# Tuning a minibinder against ribosomal protein uS8

The target is the archaeal small ribosomal subunit protein uS8.

Target sequence: MTIITLNDALSTIKNYEVLGKEGCAIRPSSKLLIEVLKIFQKNNYIGDFEVIETVPGGEIKINLAHRINNCGVVKPRFYAKNNALMQWEMRYLPSMNFGLLVISTSKGIMTHKEAKENNLGGTLLAYIY

Starting minibinder: SEEAMEKARKKMKKLLKGMSPKEKAEEIKKLLDNDEEEEDLVFFDAIREYLQKKGLVKVESLDDLEKFLDEKPEEAGKVVEKVLQ

Folding the sequences together gives this model.
Amino acid sequence: MTIITLNDALSTIKNYEVLGKEGCAIRPSSKLLIEVLKIFQKNNYIGDFEVIETVPGGEIKINLAHRINNCGVVKPRFYAKNNALMQWEMRYLPSMNFGLLVISTSKGIMTHKEAKENNLGGTLLAYIY
Amino acid sequence: SEEAMEKARKKMKKLLKGMSPKEKAEEIKKLLDNDEEEEDLVFFDAIREYLQKKGLVKVESLDDLEKFLDEKPEEAGKVVEKVLQ
């Protein structure tokens, strides 16, 4: 079974958002993708999503909220020091405090704002705005 | 934090059991190509921190880590063993 990358999933979400679709199905699921989607949901970029375990490899059904202007992965996966998070924000987001970066830290997957508040650095995964 | 690293260590000890340093480096490289698990990313960061602490290799991204694994697989495998301890 081929493992779907985070890049493939976010590209699909962006394409469906551009097409005005109400929902999006992603196969297979992964733990990393689910954590990223939790962040997108918590920050109101997408609606609810459901992980369906009965499909081989899992499936995620996502309700789209028409609130995504753009999203994608950070390539390569740079390590961002806590004190450099503003520079990374400026590189991937259209303005300060608009959108978010998703970061893998020692305390889990979180936003760049949460990482800064907790004095954490980490591996940049994705952006959305 | 220690919980995420302990999960990562447990996964990696199971995966890498019985392998030589060169074989361990090859397995870590395969994980880099897929990079879809949080435990893997935590372990990769632990490798980066070890390399930085020892002054061995500057790793600014996962591409740099992949290059190290390719170019010096036995040395990389020994680093993996140290991080597993």

Every structure and change in binding described here is a computational prediction, not an experimental observation.

## 1. E36H+E37K+E60T

With E36H+E37K+E60T, predicted association with the target deteriorates sharply from the starting design. Originally, the binder's loop residue Glu36 forms a salt bridge with target Arg77 and a hydrogen bond to the backbone of target Leu6. Binder Glu37 grazes target Lys31, and binder Glu60 pairs backbones with target Tyr79.

The variant cannot be placed reliably. Losing negative charge near basic target residues is a plausible cause, though no single change can be blamed.

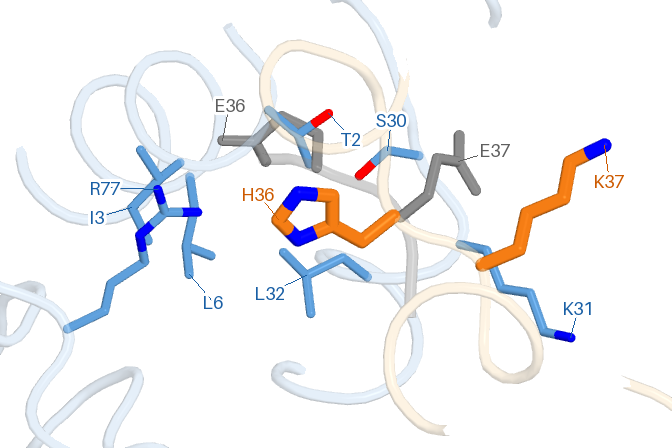
E36H and E37K near target Leu6, Lys31 and Arg77, with old side chains in gray, new ones in orange and target residues in blue. These views use one predicted model apiece and draw its polar contacts as dashes; only those that persist from model to model count as bonds in the text.

## 2. D35F

Taken alone, the D35F variant is predicted to bind far less tightly than the current lead, still the starting design. Binder Asp35, in the same loop, holds target Arg77 through packing, a backbone hydrogen bond and a salt bridge. With phenylalanine, no dependable binding mode emerges. A bulky, neutral ring may suit neither the loop's shape nor its positively charged surroundings.

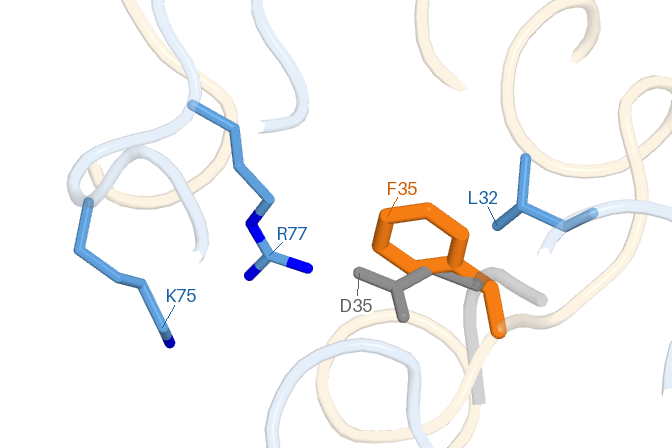
D35F beside target Leu32, Lys75 and Arg77.

## 3. D35S+E60R

Swapped into the current lead, D35S+E60R severely impairs modelled binding. Two binder loop acids, which contact target Arg77 and Tyr79 respectively, are removed, and the binder's position becomes uncertain. Serine is small and polar, hinting that avoiding bulk at position 35 is not enough, but the charge reversal at position 60 could also be responsible.

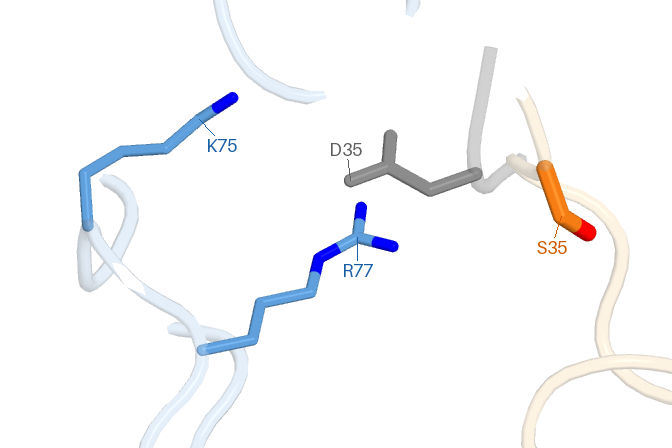
D35S with target Lys75 and Arg77.

## 4. M5L+Q52D+L62A

For M5L+Q52D+L62A, the prediction is an improvement on the current lead, and all three changes carry forward. In the binder's third helix, Gln52 has no stable partner, whereas Asp52 forms a salt bridge with target Lys81. In the first helix, Leu5 brushes target Ser106 and Lys107, where Met5 makes no lasting contact. In the fourth, Ala62 gives up the packing and backbone hydrogen bond that Leu62 makes with target Arg77.

The binder also shifts: its Ser1 pairs backbones with target Lys107, its Val42 meets target Ser106, and its Ser61 leaves target Pro76 and Phe78. The new salt bridge and seating may both help, but the credit cannot be divided.

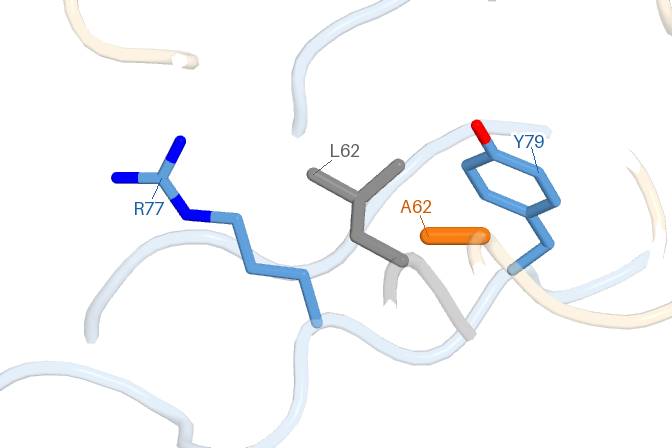
L62A near target Arg77 and Tyr79.

## 5. E2S+E36Y+D52Q

Taken as a set, E2S+E36Y+D52Q appears to strongly disfavor binding in the model. Each change removes a salt-bridging acid: binder Glu2 pairs with target Lys107, binder Glu36 with target Arg77, and binder Asp52 with target Lys81. The neutral replacements yield no trustworthy complex, suggesting that at least some of this charge pairing matters.

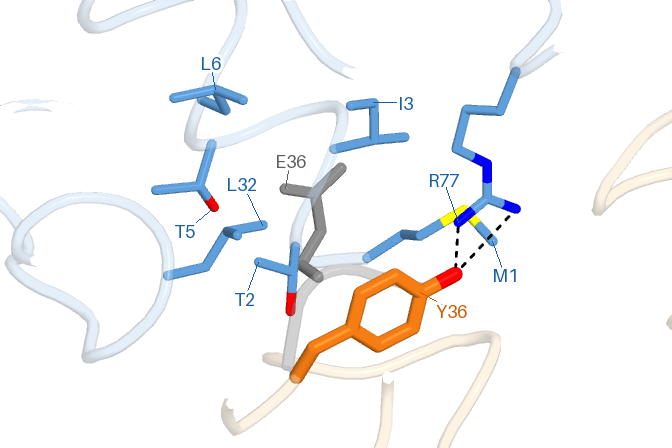
E36Y among target Thr5, Leu6, Leu32 and Arg77.

## 6. L5F+D35F

With L5F+D35F, computed association deteriorates badly. Binder Leu5 only skims the target, while binder Asp35 still grips target Arg77. With both replaced, the binder finds no clear placement. Since D35F is already damaging alone in the starting design, it is the likelier cause, and the effect of Phe5 remains unknown.

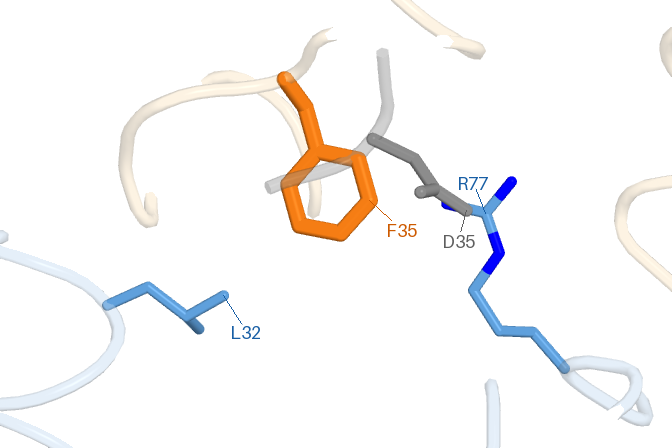
D35F alongside target Leu32 and Arg77.

## 7. E36I+E38V

The E36I+E38V variant is expected to bind much less tightly than the current lead. Binder Glu38, in the third helix, rests against target Ile109 but sits close to the like charge of target Glu35, so neutralizing it could relieve repulsion. However, isoleucine cannot reproduce binder Glu36's salt bridge to target Arg77. The complex is too uncertain to read, and any benefit from Val38 may be masked.

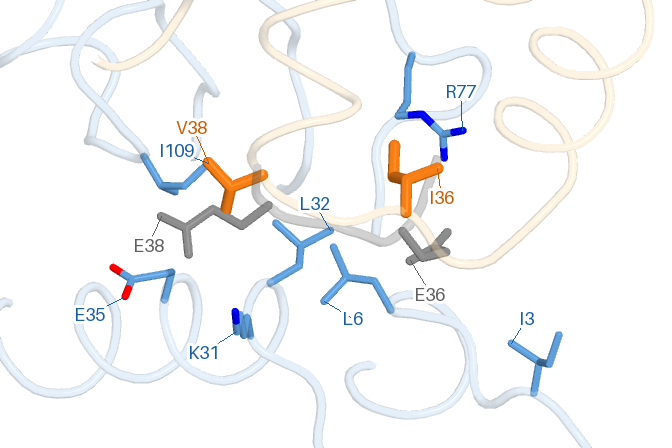
E36I and E38V with target Leu6, Glu35, Arg77 and Ile109.

## 8. D45V

Swapped into the current lead, D45V greatly impairs predicted binding. Binder Asp45, in the third helix, hydrogen bonds to target Ser104, Thr123 and the backbone of Thr105. Valine lies against target Thr105, Ser106 and Gly122, but its side chain cannot form hydrogen bonds. In this setting, next to binder Phe44, the packing apparently fails to repay that loss, despite new contacts elsewhere.

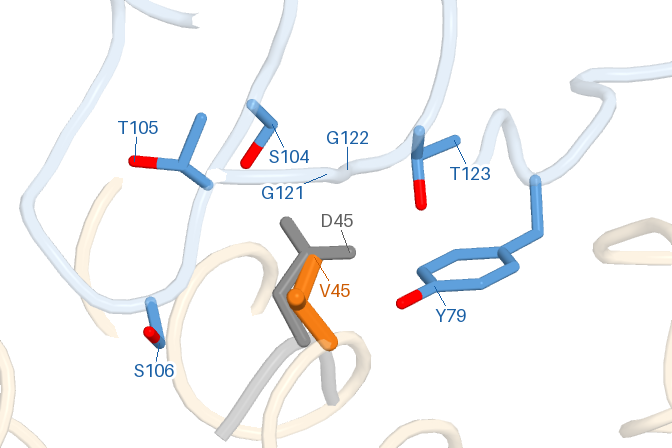
D45V facing target Ser104, Thr105, Ser106, Gly122 and Thr123.

## 9. E2D

For E2D, the prediction is essentially no change from the current lead, which keeps Glu2. Either acid at this position in the binder's first helix forms a salt bridge with target Lys107. The flexible lysine can probably accommodate a partner that is one carbon shorter.

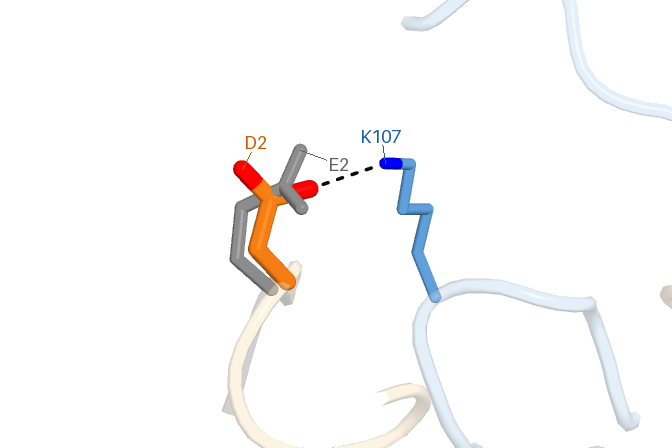
E2D opposite target Lys107.

## 10. R48M

Taken on its own, R48M appears to favor binding in the model, and it joins the current lead. Both side chains reach from the binder's third helix to lie against target Tyr79, and binder Asp45 now gains a hydrogen bond to the backbone of target Thr123. Methionine offers the aromatic ring a flexible, nonpolar partner. It also removes a positive charge from the neighborhood of target Lys81, which may contribute.

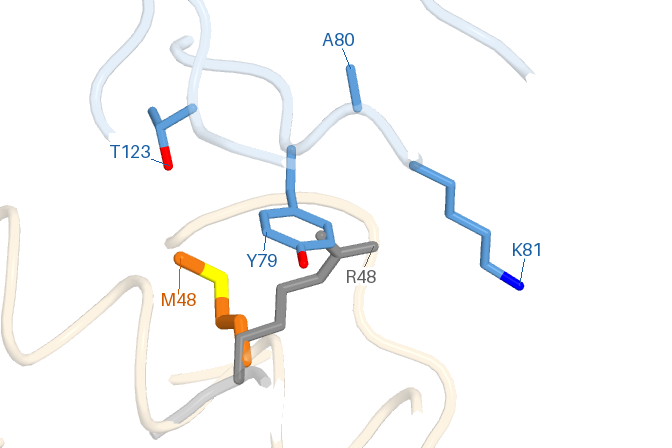
R48M near target Tyr79, Lys81 and Thr123.

## 11. A4E+E39Y

With A4E+E39Y, modelled association falls off steeply. Binder Ala4, in the first helix, lightly contacts target Lys107 and Gly108, while binder Glu39, in the third, just reaches target Lys31. The variant has no well-defined position on the target. Such faint contacts do not explain so large a loss, though crowding by larger side chains is possible.

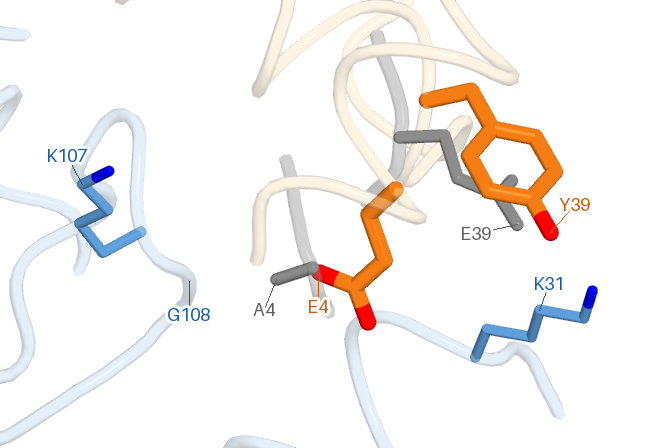
A4E and E39Y with target Lys31, Lys107 and Gly108.

## 12. F44A+D45V

The F44A+D45V variant is predicted to bind more tightly than the current lead, and replaces it. Neither phenylalanine nor alanine at binder position 44 contacts the target consistently. Binder Val45 trades aspartate's hydrogen bonds for packing across target Ser104, Thr105, Ser106 and Gly122. Meanwhile, binder Glu37 gains a salt bridge with target Lys31, binder Ala4 settles against target Lys107, and binder Asp35 releases target Arg77.

D45V alone is strongly unfavorable in variant 8, so context matters. Shrinking its neighbor may let the helix seat valine better, although Met48 has also arrived since then and F44A is never tested alone.

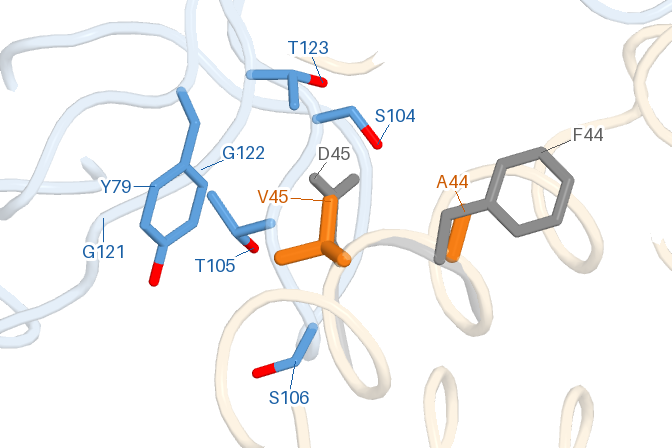
D45V and F44A near target Tyr79, Ser104, Thr105, Ser106 and Gly122.

## 13. V45I

Introduced into the current lead, V45I sharply impairs computed binding. Isoleucine keeps valine's contacts with target Thr105, Ser106 and Gly122, but exchanges target Ser104 for Thr123. The two side chains differ by just one methylene group, which suggests a tight fit with little room for a larger nonpolar residue.

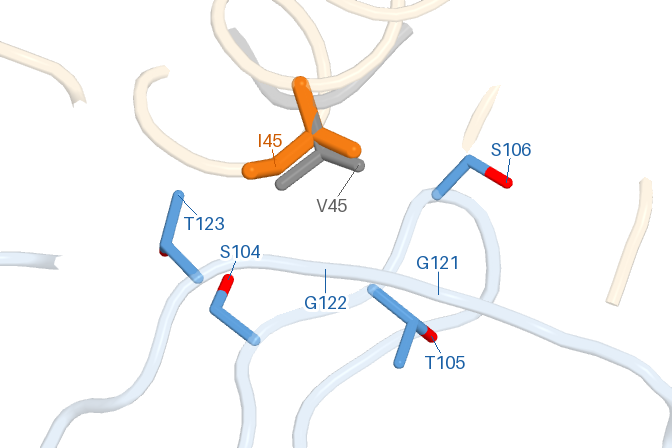
V45I against target Ser104, Ser106, Gly122 and Thr123.

## 14. S61E

For S61E, the prediction is a large regression from the current lead. The binder's loop residue Ser61 nestles against target Pro76 and Phe78, while glutamate retains only the proline contact. Farther away, binder Val45 loses target Gly122, binder Glu49 loses target Tyr79, and target Arg77 switches from binder Glu36 to Asp35. The longer, charged side chain seems to disturb how the whole binder sits.

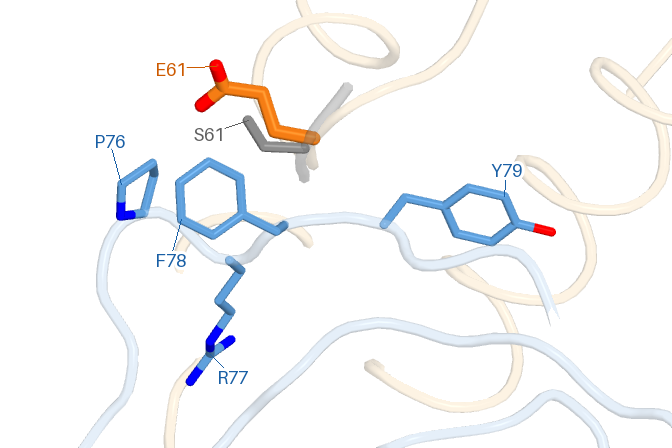
S61E beside target Pro76, Arg77, Phe78 and Tyr79.

## 15. E36M+E49L

Taken as a pair, E36M+E49L appears to heavily disfavor binding in the model. Binder Glu36 pairs with target Arg77, while binder Glu49, in the third helix, leans on target Tyr79 and hydrogen bonds to target Ser106. The variant has no convincing docked arrangement. Nonpolar side chains can supply neither polar interaction, and either loss could be the cause.

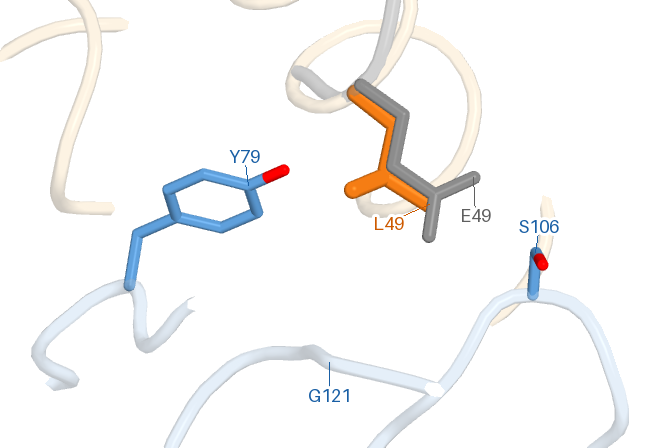
E49L near target Tyr79, Ser106 and Gly121, with the variant laid onto the earlier design's pose.

## 16. E2P+E37Y+V45I

With E2P+E37Y+V45I, predicted association weakens drastically, and the binder's placement is unresolved. V45I is already costly alone and might suffice. In addition, tyrosine removes binder Glu37's salt bridge with target Lys31. Binder Glu2 now only grazes target Lys107, so any effect of proline might come from restricting the backbone.

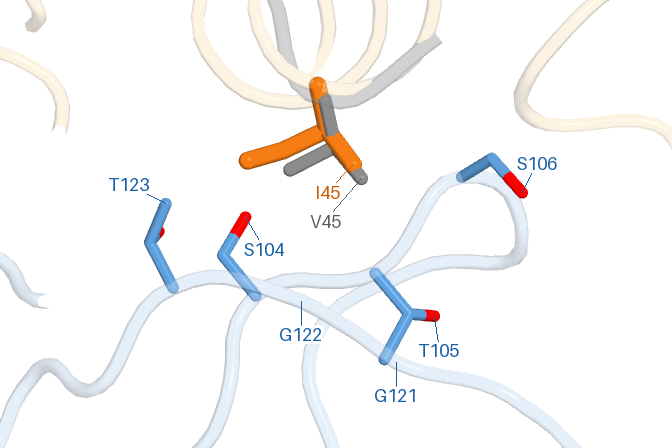
V45I with target Ser104, Thr105, Ser106 and Gly122.

## 17. D35M

Taken alone, the D35M variant is expected to bind far less tightly than the current lead. Binder Asp35 now merely brushes target Ile3, and methionine makes only glancing contact with target Met1, Thr2 and Arg77, so direct contacts explain little. However, binder Glu36 loses its salt bridge to target Arg77, and binder Val45 loses target Gly122. Aspartate may therefore support the loop's shape or overall charge even without a salt bridge of its own.

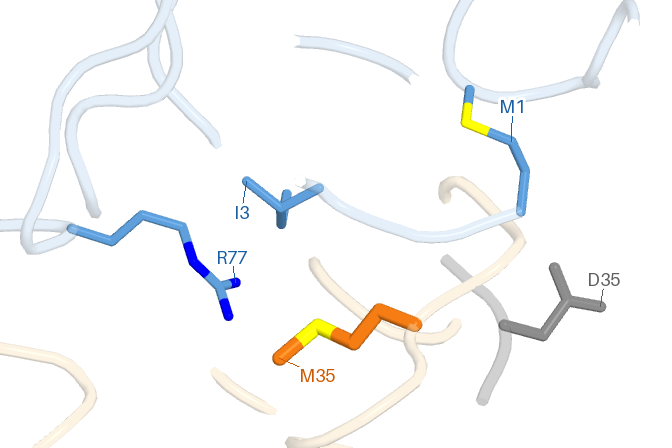
D35M near target Met1, Ile3 and Arg77.

## What uS8 wants from a binder

The best design is variant 12, which carries M5L+F44A+D45V+R48M+Q52D+L62A. It is predicted to bind far better than the starting design, with a confidently modelled interface.

Final sequence: SEEALEKARKKMKKLLKGMSPKEKAEEIKKLLDNDEEEEDLVFAVAIMEYLDKKGLVKVESADDLEKFLDEKPEEAGKVVEKVLQ

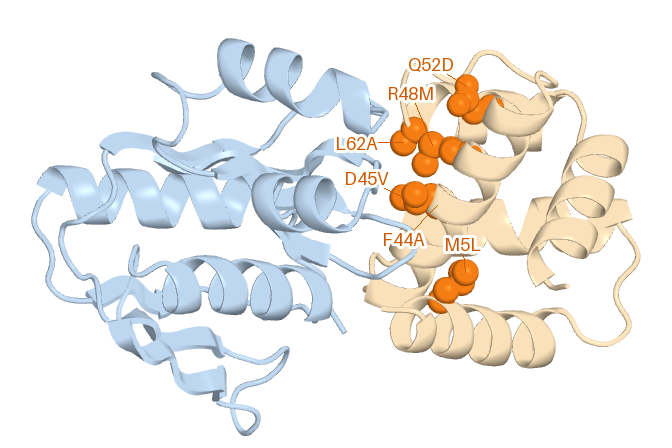
The final complex, with the target in pale blue, the binder in pale orange and side chains that differ from the start as orange spheres.

The predictions favor a closely fitted nonpolar face on the binder's third helix. Binder Leu41 covers target Leu32 and Leu125, binder Val42 meets target Ser106 and Gly108, and methionine outperforms arginine at binder position 48, against target Tyr79. At binder position 45, valine is favored in the company of Ala44 and Met48, while isoleucine appears too large.

Around that face, they favor acids opposite basic residues: binder Glu36, Glu37 and Asp52 pair with target Arg77, Lys31 and Lys81, respectively, and binder Glu49 hydrogen bonds to target Ser106. These four are only ever changed in combinations, so their individual weights are uncertain. Single changes do support keeping binder Asp35, and either acid serves at binder position 2.

Backbone hydrogen bonds complete the interface, linking binder Ser1, Glu60 and Ala62 to target Lys107, Tyr79 and Arg77, respectively. At binder position 61, small serine is preferred to glutamate.

The predictions argue against stripping acids from the binder's loop at positions 35 to 37, enlarging its Val45 or Ser61, and assuming that a change will behave the same way once its neighbors differ.